How do you get antibody loops to hold a small surface on which basic, acidic and greasy side chains sit close together? Each buried charge needs a partner, and each nonpolar patch needs cover that does not crowd its neighbours. That was the problem posed by the S4 RNA-binding domain of small ribosomal subunit protein uS4 from Methanosarcina acetivorans.

Target sequence: RRLQTQVLRLGLARTVIQARQFITHGHIAINGRKATIPGMLVSKEDEMHIGYYGNSPLKNESHPE

Starting antibody Fv: VH: EVQLVQSGAEVKKPGASVKVSCKASGYTFTDHLLHWVRQAPGQGLEWIGGINPDSGRTIYRRKFQGRVTMTADTSTSTVYMELSSLRSEDTAVYYCARRTYKGLDYWGQGTLVTVSS VL: DVQVTQSPSSLSASVGDRVTITCRSSQSLLNSNGINVLSWYLHKPGKAPQLLIYEASTRESGVPDRFSGSGSGTDFTLTISSLQPEDFATYYCMQGFTARFTFGQGTKVEIK

Structure prediction before any mutation:
């Protein structure tokens, strides 16, 4: 499960090309930490903690376990 | 062409549960999250939560944590929302909506759930 | 959680009037790529909500030119330049910046 695909599915980007751009330019975070590798694998647990870099990190929000 | 078709109206007693369905068509079901939003009489729109239909992972509004369960069936392109321990305050129209970069771009027709004794 | 507050809660106006609705967020909705993650919806009784504006200022397909959105960061505005009879509805802003979405409380527009 690639980060670029999850960024697209989560509605953080319009297209996969934009998703890759957002990731490589440091606009995406996992658990509040910048993630810059579009092809990296994302665990099932982490997929709901992907967000824009510099916003309220998803790890600070209540989540179902 | 995108369509979200919800199950019919429900009448429930306090303490019961309700399960509302949302069948998606006109797009690849697993490509977008589905969210649920409700409107109680005289109230505004209230976001309930969302589900990634590919993985089954969910995120819920804190006030519904422990009472709501969302599931997805990819074979029928259908998402379900179950709300338990119903109270009169849960009387509302429940909507499913598709998440994209625009926000919630397509909405189901709504399902009225009435909780009364 | 991000709080989103609309003003006014309701208003009455005549056909042809310019109507302005404001939306304020407790935190900035501007992402690091320069996009404001805020959308506006129209909701009529008995109908599903309808997306009007996304990314603060971009009109959804099929939405008339009289609807426009503006603002950035924490303060946003929906403007209806010349109110029509079919614009009687309740309008909502929604922040999508965080994983848990937040709607404003709504603004009911009543036509005199």
């Amino acid at each position: 499960r690639r980060l670029q695909t999850q960024v697209l599915r989560l509605g953080l980007a319009r297209t996969v090309i934009q998703a890759r751009q957002f990731i490589t330019h440091g606009h995406i975070a996992i658990n509040g930490r910048k993630a810059t590798i579009p092809g990296m694998l994302v665990s099932k647990e982490d997929e709901m903690h992907i967000g824009y870099y510099g916003n309220s990190p998803l790890k600070n929000e209540s989540h179902p376990e | 062409e995108v369509q979200l078709v919800q199950s019919g109206a429900e009448v429930k007693k306090p303490g019961a549960s309700v399960k509302v369905s949302c069948k998606a068509s006109g797009y690849t079901f697993t490509d977008h999250l589905l969210h649920w939003v409700r409107q109680a009489p005289g109230q505004g729109l209230e976001w309930i939560g969302g589900i990634n239909p590919d993985s089954g992972r969910t995120i819920y509004r804190r006030k519904f944590q422990g009472r709501v369960t969302m599931t997805a069936d990819t074979s029928t392109s259908t998402v379900y929302m179950e709300l338990s321990s119903l109270r009169s305050e849960d009387t509302a129209v429940y909507y499913c909506a598709r998440r994209t970069y625009k926000g919630l771009d397509y909405w189901g027709q709504g399902t009225l759930v009435t909780v009364s004794s | 959680d991000v709080q989103v507050t609309q003003s006014p809660s309701s208003l009455s106006a005549s056909v042809g009037d310019r109507v302005t609705i404001t939306c304020r967020s407790s935190q900035s909705l501007l992402n690091s790529n320069g996009i404001n993650v805020l959308s506006w919806y129209l909701h009529k009784p008995g109908k599903a909500p309808q997306l009007l504006i996304y990314e603060a200022s971009t009109r959804e397909s099929g939405v008339p030119d009289r609807f426009s959105g503006s603002g950035s960061g924490t303060d946003f505005t929906l403007t209806i330049s010349s109110l029509q009879p079919e614009d009687f509805a309740t309008y909502y802003c929604m922040q999508g910046f965080t994983a848990r979405f937040t709607f404003g409380q709504g603004t009911k527009v009543e036509i005199k």

All structures and binding effects here were computed by a prediction model, and none was measured at the bench. H: and L: mark the binder's heavy and light chains, and unprefixed residues belong to the target. Numbering is sequential along each chain, with no antibody scheme applied. The parent in each round was the best design so far.

Round 1 logged R to S at position H:57, and predicted affinity improved. The arginine, in CDR-H2, had lain against K44, E47 and M48. Serine still touched M48 but hydrogen-bonded to E47 and the K44 backbone, while the pose shifted and H:L33 came against R9. A short polar side chain plausibly let the loop settle closer, without a positive charge beside K44. This variant became the parent.

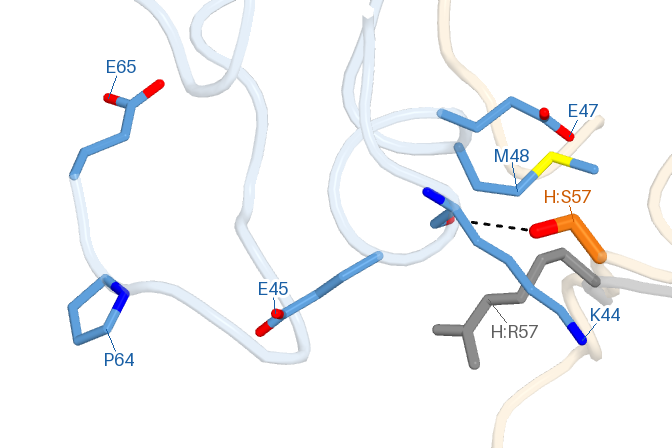
R to S at position H:57 near K44, E47 and M48, with the old side chain gray, the new one orange and target residues blue. These views use one predicted model apiece and draw its polar contacts as dashes; the text goes by what most predictions agree on, which may be fewer bonds.

In round 2, S to E at position H:55 probably impaired binding, going by the prediction. This CDR-H2 serine had touched R1 and hydrogen-bonded to E47. The variant could not be placed reliably, so the cause is an inference: glutamate would have replaced a hydrogen-bond donor with a negative charge facing another carboxylate. The parent stayed.

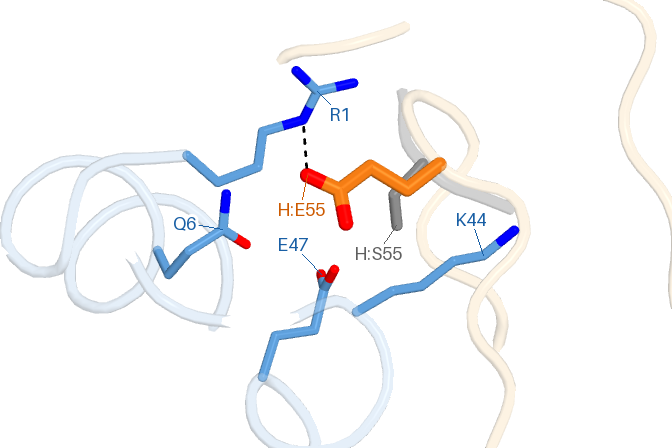
S to E at position H:55, with R1, Q6, K44 and E47.

Round 3 combined D to E at position H:54 with T to S at position H:58, and per the model, binding moved upward. The aspartate had rested on R9 and formed a salt bridge with it, whereas the longer glutamate also paired with R1. Position H:58 only grazed M48 either way. Nearby, H:S57 gained contact with K44 and lost its hydrogen bond to E47. Extra reach toward the arginines may have helped, but neither mutation was tested alone. Both were carried forward.

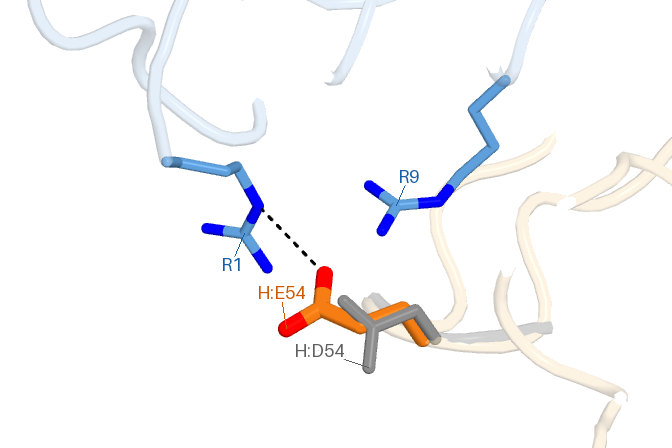
D to E at position H:54, with R1 and R9.

Had the parent taken on round 4's V to F at position L:37, the predicted result would have been a loss of binding. This CDR-L1 valine had sat against Y52. Phenylalanine kept that contact and added L12, but the hydrogen bond from L:N33 to H27 disappeared, as did the backbone bond between H:L33 and R9. The larger ring seemed to disturb the fit elsewhere, and valine was retained.

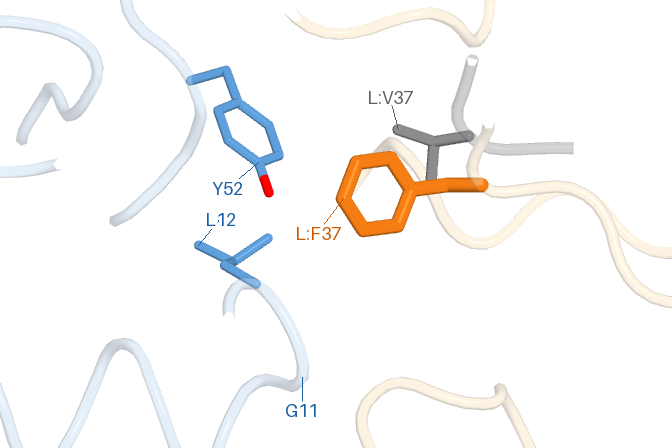
V to F at position L:37, with G11, L12 and Y52.

With Y to I at position H:101 in round 5, the modelled grip on the target loosened sharply. The CDR-H3 tyrosine had lain against R14, and the variant had no dependable pose. An aromatic face suits arginine's flat, charged end, and a branched aliphatic side chain presumably could not stand in for it. The mutation was dropped.

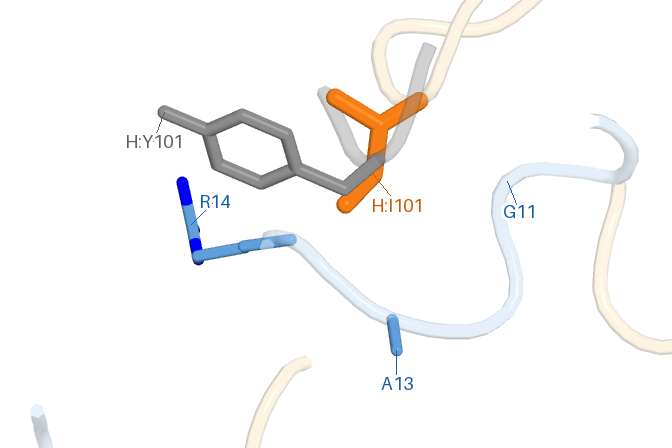
Y to I at position H:101, with G11, A13 and R14.

The round 6 variant, with Y to T at position H:101 and Y to Q at position L:54, lost much of its predicted affinity. No reliable complex emerged. L:Y54, a framework residue, had made no consistent target contact, so losing the ring beside R14 was the likelier cause, although an indirect light-chain effect could not be excluded. Neither mutation was kept.

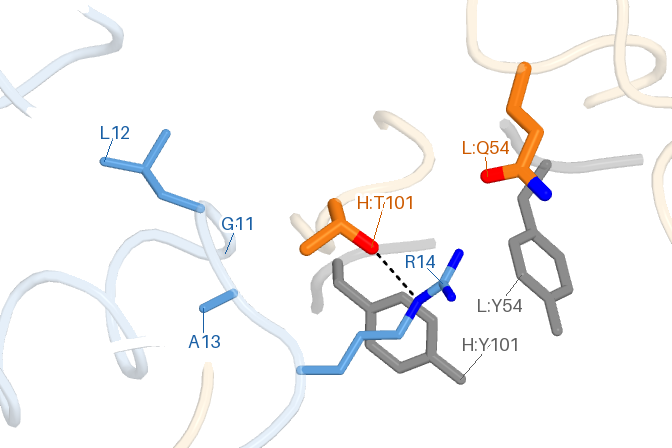
Y to T at position H:101 and Y to Q at position L:54, with G11, L12, A13 and R14.

Round 7 logged S to T at position H:55 and S to R at position L:32, with predicted affinity about maintained. Threonine preserved the hydrogen bonds to K44 and E47, as might be expected of another small hydroxyl residue. In CDR-L1, arginine gave up serine's hydrogen bond to H27, lay against H27 and Y53, and bonded to the G54 backbone. Around R9, H:D31 gained a salt bridge while H:L33 lost its backbone bond. These trades apparently cancelled, and the parent stood.

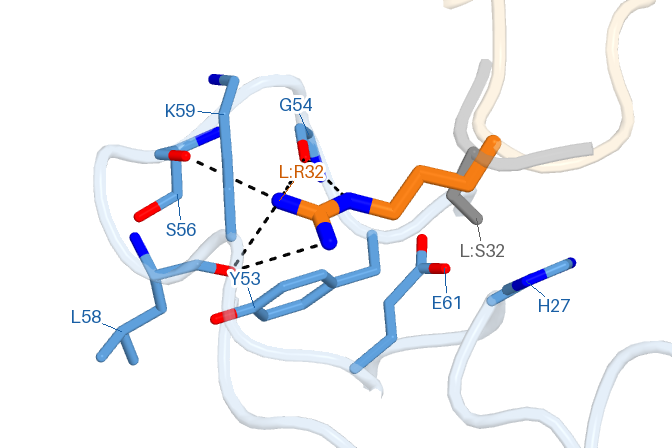
S to R at position L:32, with H27, Y53 and G54.

In round 8, Y to R at position H:101 plus N to F at position L:31 probably impaired binding severely, according to the model. The original residues had touched R14 and Y52 respectively, and the variant found no trustworthy placement. An arginine facing R14 would invite repulsion, but its share of the loss could not be separated from the phenylalanine's. Both were discarded.

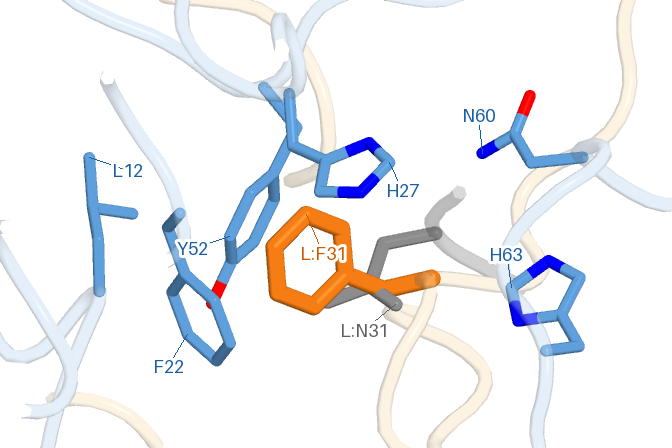
N to F at position L:31, with F22, H27 and Y52.

After E to W at position H:54 in round 9, modelled binding moved downward from the parent. Tryptophan touched R1 and R9 but could not reproduce glutamate's salt bridges, and a restored hydrogen bond from H:S57 to E47 did not make up the difference. These arginines appeared to prefer a countercharge to a broad ring, so glutamate stayed.

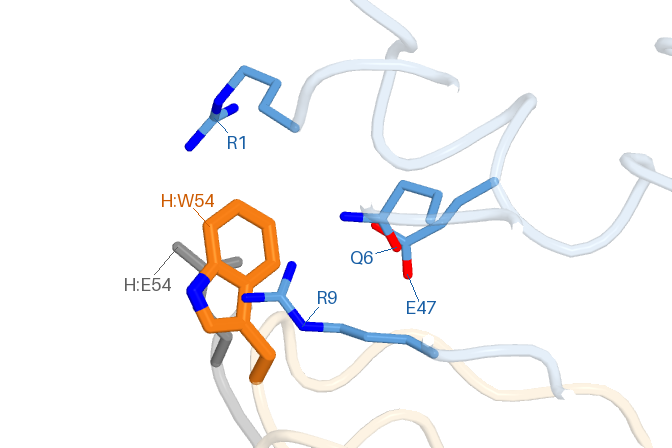
E to W at position H:54, with R1, Q6, R9 and E47.

Had the parent adopted round 10's E to D at position H:54 and L to Y at position L:30, it would have been expected to bind less well. Aspartate made the same salt bridges to R1 and R9 here. The CDR-L1 leucine had no regular partner, and tyrosine merely brushed N60, E61 and H63. The contacts did not explain the loss, and the pair was dropped.

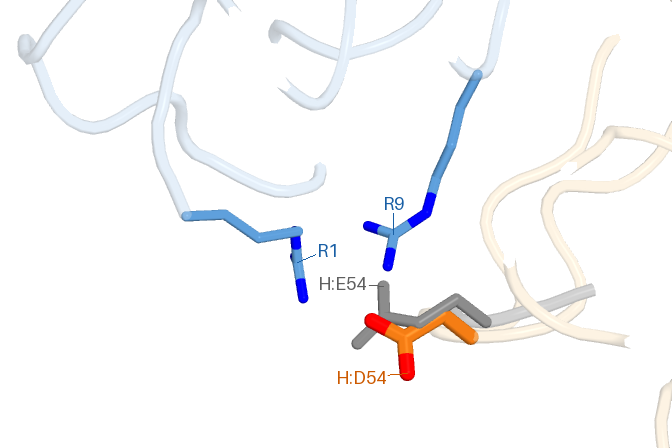
E to D at position H:54, with R1 and R9.

With F to R at position L:97 in round 11, the predicted grip neither tightened nor loosened appreciably. Both side chains rested on Y52 from CDR-L3. Arginine can lie along an aromatic ring, which may be why it substituted adequately. The parent was unchanged.

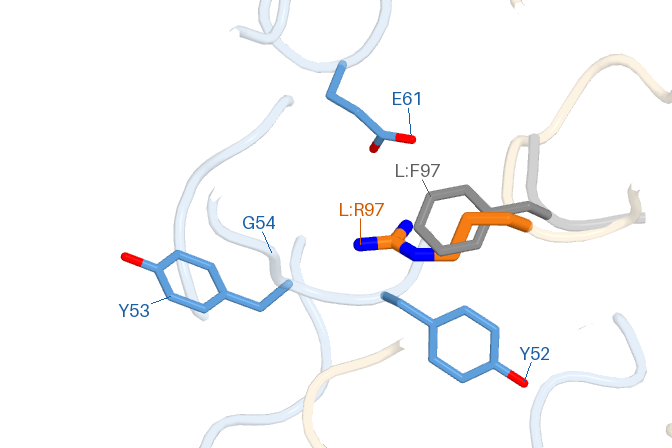
F to R at position L:97, with Y52, Y53, G54 and E61.

The round 12 variant, carrying L to E at position H:33 and E to A at position L:60, lost a great deal of computed affinity. The CDR-H1 leucine had nestled among R9, L10 and M48, its backbone bonded to that of R9, while L:E60 in CDR-L2 had no lasting contact. The variant's pose was uncertain. Burying a carboxylate against L10 and M48 seemed the likelier problem, though it was not tested alone. Neither mutation survived.

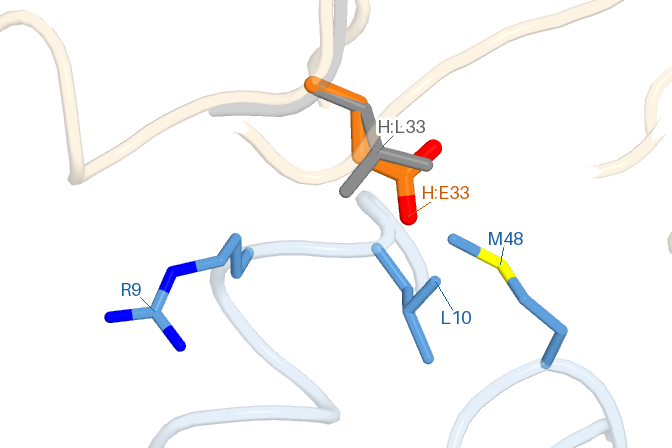
L to E at position H:33, with the variant laid onto the parent's pose beside R9, L10 and M48.

Round 13 logged F to E at position L:97, and predicted affinity was essentially maintained. Glutamate exchanged the contact with Y52 for a hydrogen bond to N55. With aromatic, basic and acidic residues faring alike, this position looked permissive. Phenylalanine remained.

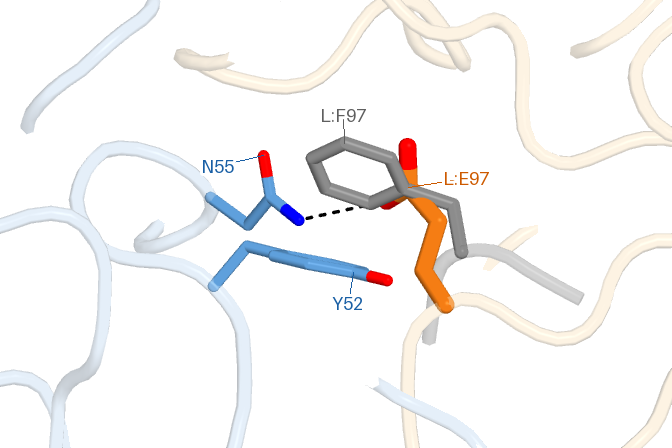
F to E at position L:97, with Y52 and N55.

In round 14, N to H at position H:52 together with R to F at position H:99 probably did heavy damage to binding, as modelled. The CDR-H2 asparagine had hydrogen-bonded to Q6 and E47, and the CDR-H3 arginine to the backbone of L10 and G11. No convincing pose remained. Phenylalanine's side chain cannot donate such bonds, and histidine has a different geometry from asparagine, so either could have been responsible. Both were rejected.

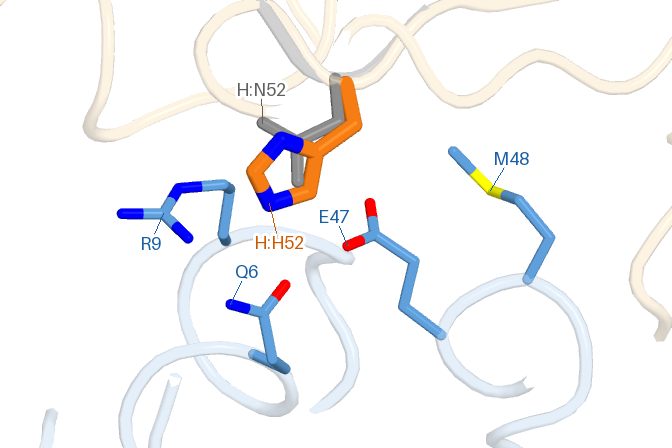
N to H at position H:52, with the variant superposed on the parent's pose near Q6, R9, E47 and M48.

After F to L at position L:101 in round 15, binding moved upward per the model. Neither side chain at this CDR-L3 position touched the target consistently, and the only new contact was between L:Q27 and P57. An indirect adjustment of the loops was possible, but the contacts offered no firm explanation. This variant became the parent.

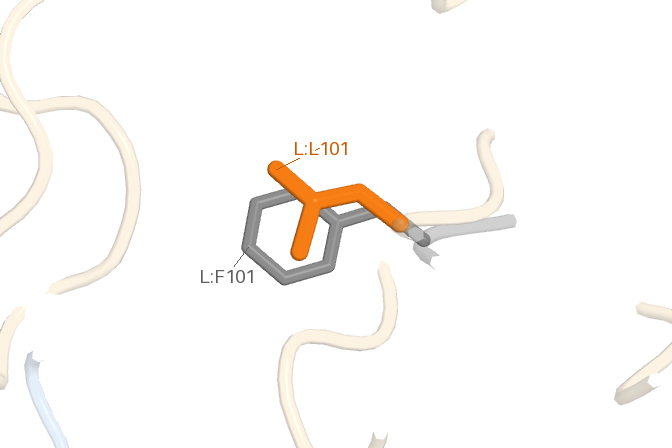
F to L at position L:101, with no target residue near enough to draw.

Had the parent accepted round 16's G to A at position H:56 and S to Y at position H:57, the computed result would have been a large loss of binding. Alanine lost glycine's faint contact with K44. Tyrosine extended serine's footprint on K44 and E47 to E45 and M48, but H:S55 lost its backbone hydrogen bond with K44. Bulk at H:57 may have held the loop off, consistent with round 1, or the turn may have needed glycine. The parent was kept.

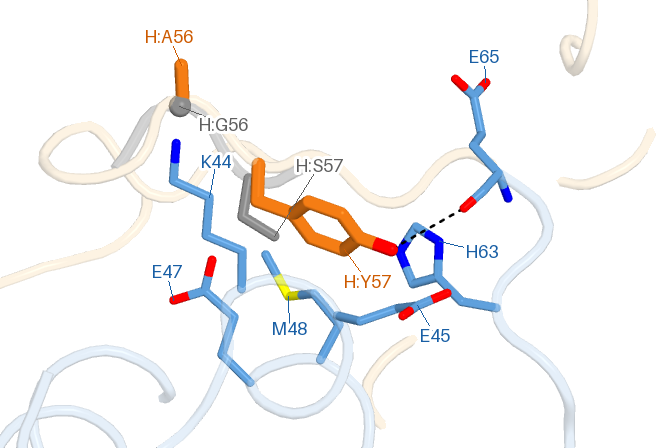
G to A at position H:56 and S to Y at position H:57, with K44, E45, E47 and M48.

With A to P at position L:99 in round 17, the modelled grip stayed about as it was. The CDR-L3 alanine had skimmed M48, and proline skimmed M48 and I50. The contact between L:Q27 and P57 vanished at no evident cost, suggesting that it had not been the main reason for the gain in round 15. Proline was not adopted.

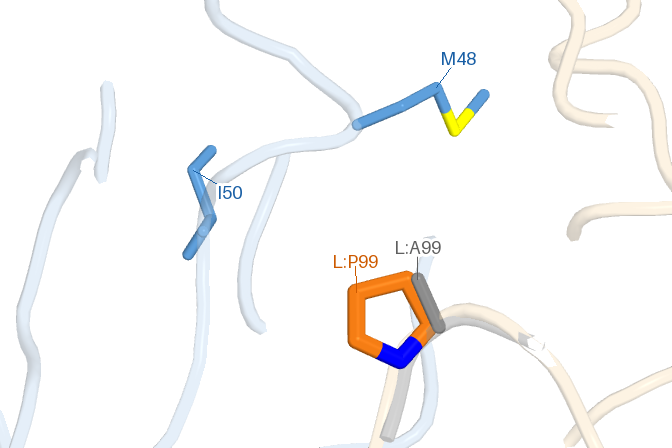
A to P at position L:99, with M48 and I50.

The best design overall was the round 15 variant, predicted to bind far better than the start. It carried R to S at position H:57, D to E at position H:54, T to S at position H:58 and F to L at position L:101.

Final sequence: VH: EVQLVQSGAEVKKPGASVKVSCKASGYTFTDHLLHWVRQAPGQGLEWIGGINPESGSSIYRRKFQGRVTMTADTSTSTVYMELSSLRSEDTAVYYCARRTYKGLDYWGQGTLVTVSS VL: DVQVTQSPSSLSASVGDRVTITCRSSQSLLNSNGINVLSWYLHKPGKAPQLLIYEASTRESGVPDRFSGSGSGTDFTLTISSLQPEDFATYYCMQGFTARLTFGQGTKVEIK

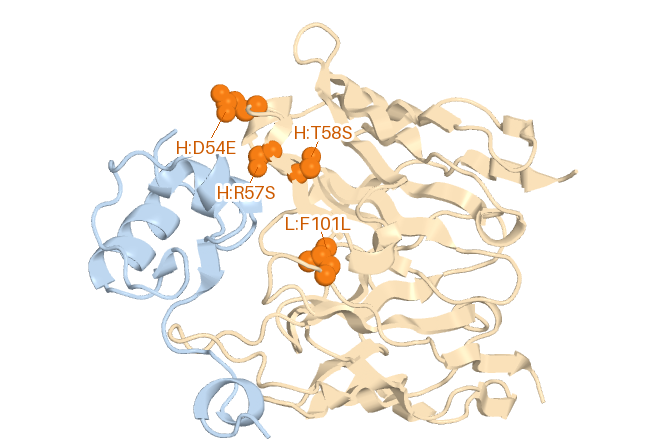
The whole final complex, with the target pale blue, the binder pale orange and side chains that differ from the start as orange spheres.

For this target, the predictions favored a compact, polar CDR-H2. That meant an acid at H:54 facing R9 and R1, and small hydroxyl residues at H:55 and H:57 beside K44 and E47. They also favored tyrosine at H:101 against R14 and a modest nonpolar residue at L:37 against Y52. On the weaker evidence of paired mutations, they supported leucine at H:33 over L10 and M48, asparagine at H:52 for Q6 and E47, and arginine at H:99 beside L10 and G11. Polar CDR-L1 residues around H27 completed the interface. Positions L:32, L:97 and L:99 tolerated the changes tried, while leucine was preferred to phenylalanine at L:101 despite having no regular target contact.

The predictions disfavored an acid facing E47, losing the ring at H:101 and trading the charge at H:54 for a ring. They probably also disfavored a charge in the greasy patch under H:33. Bulky residues at L:37 and H:57 touched more of the target in variants predicted to bind worse, so added contact was a poor guide when it came at the expense of existing hydrogen bonds.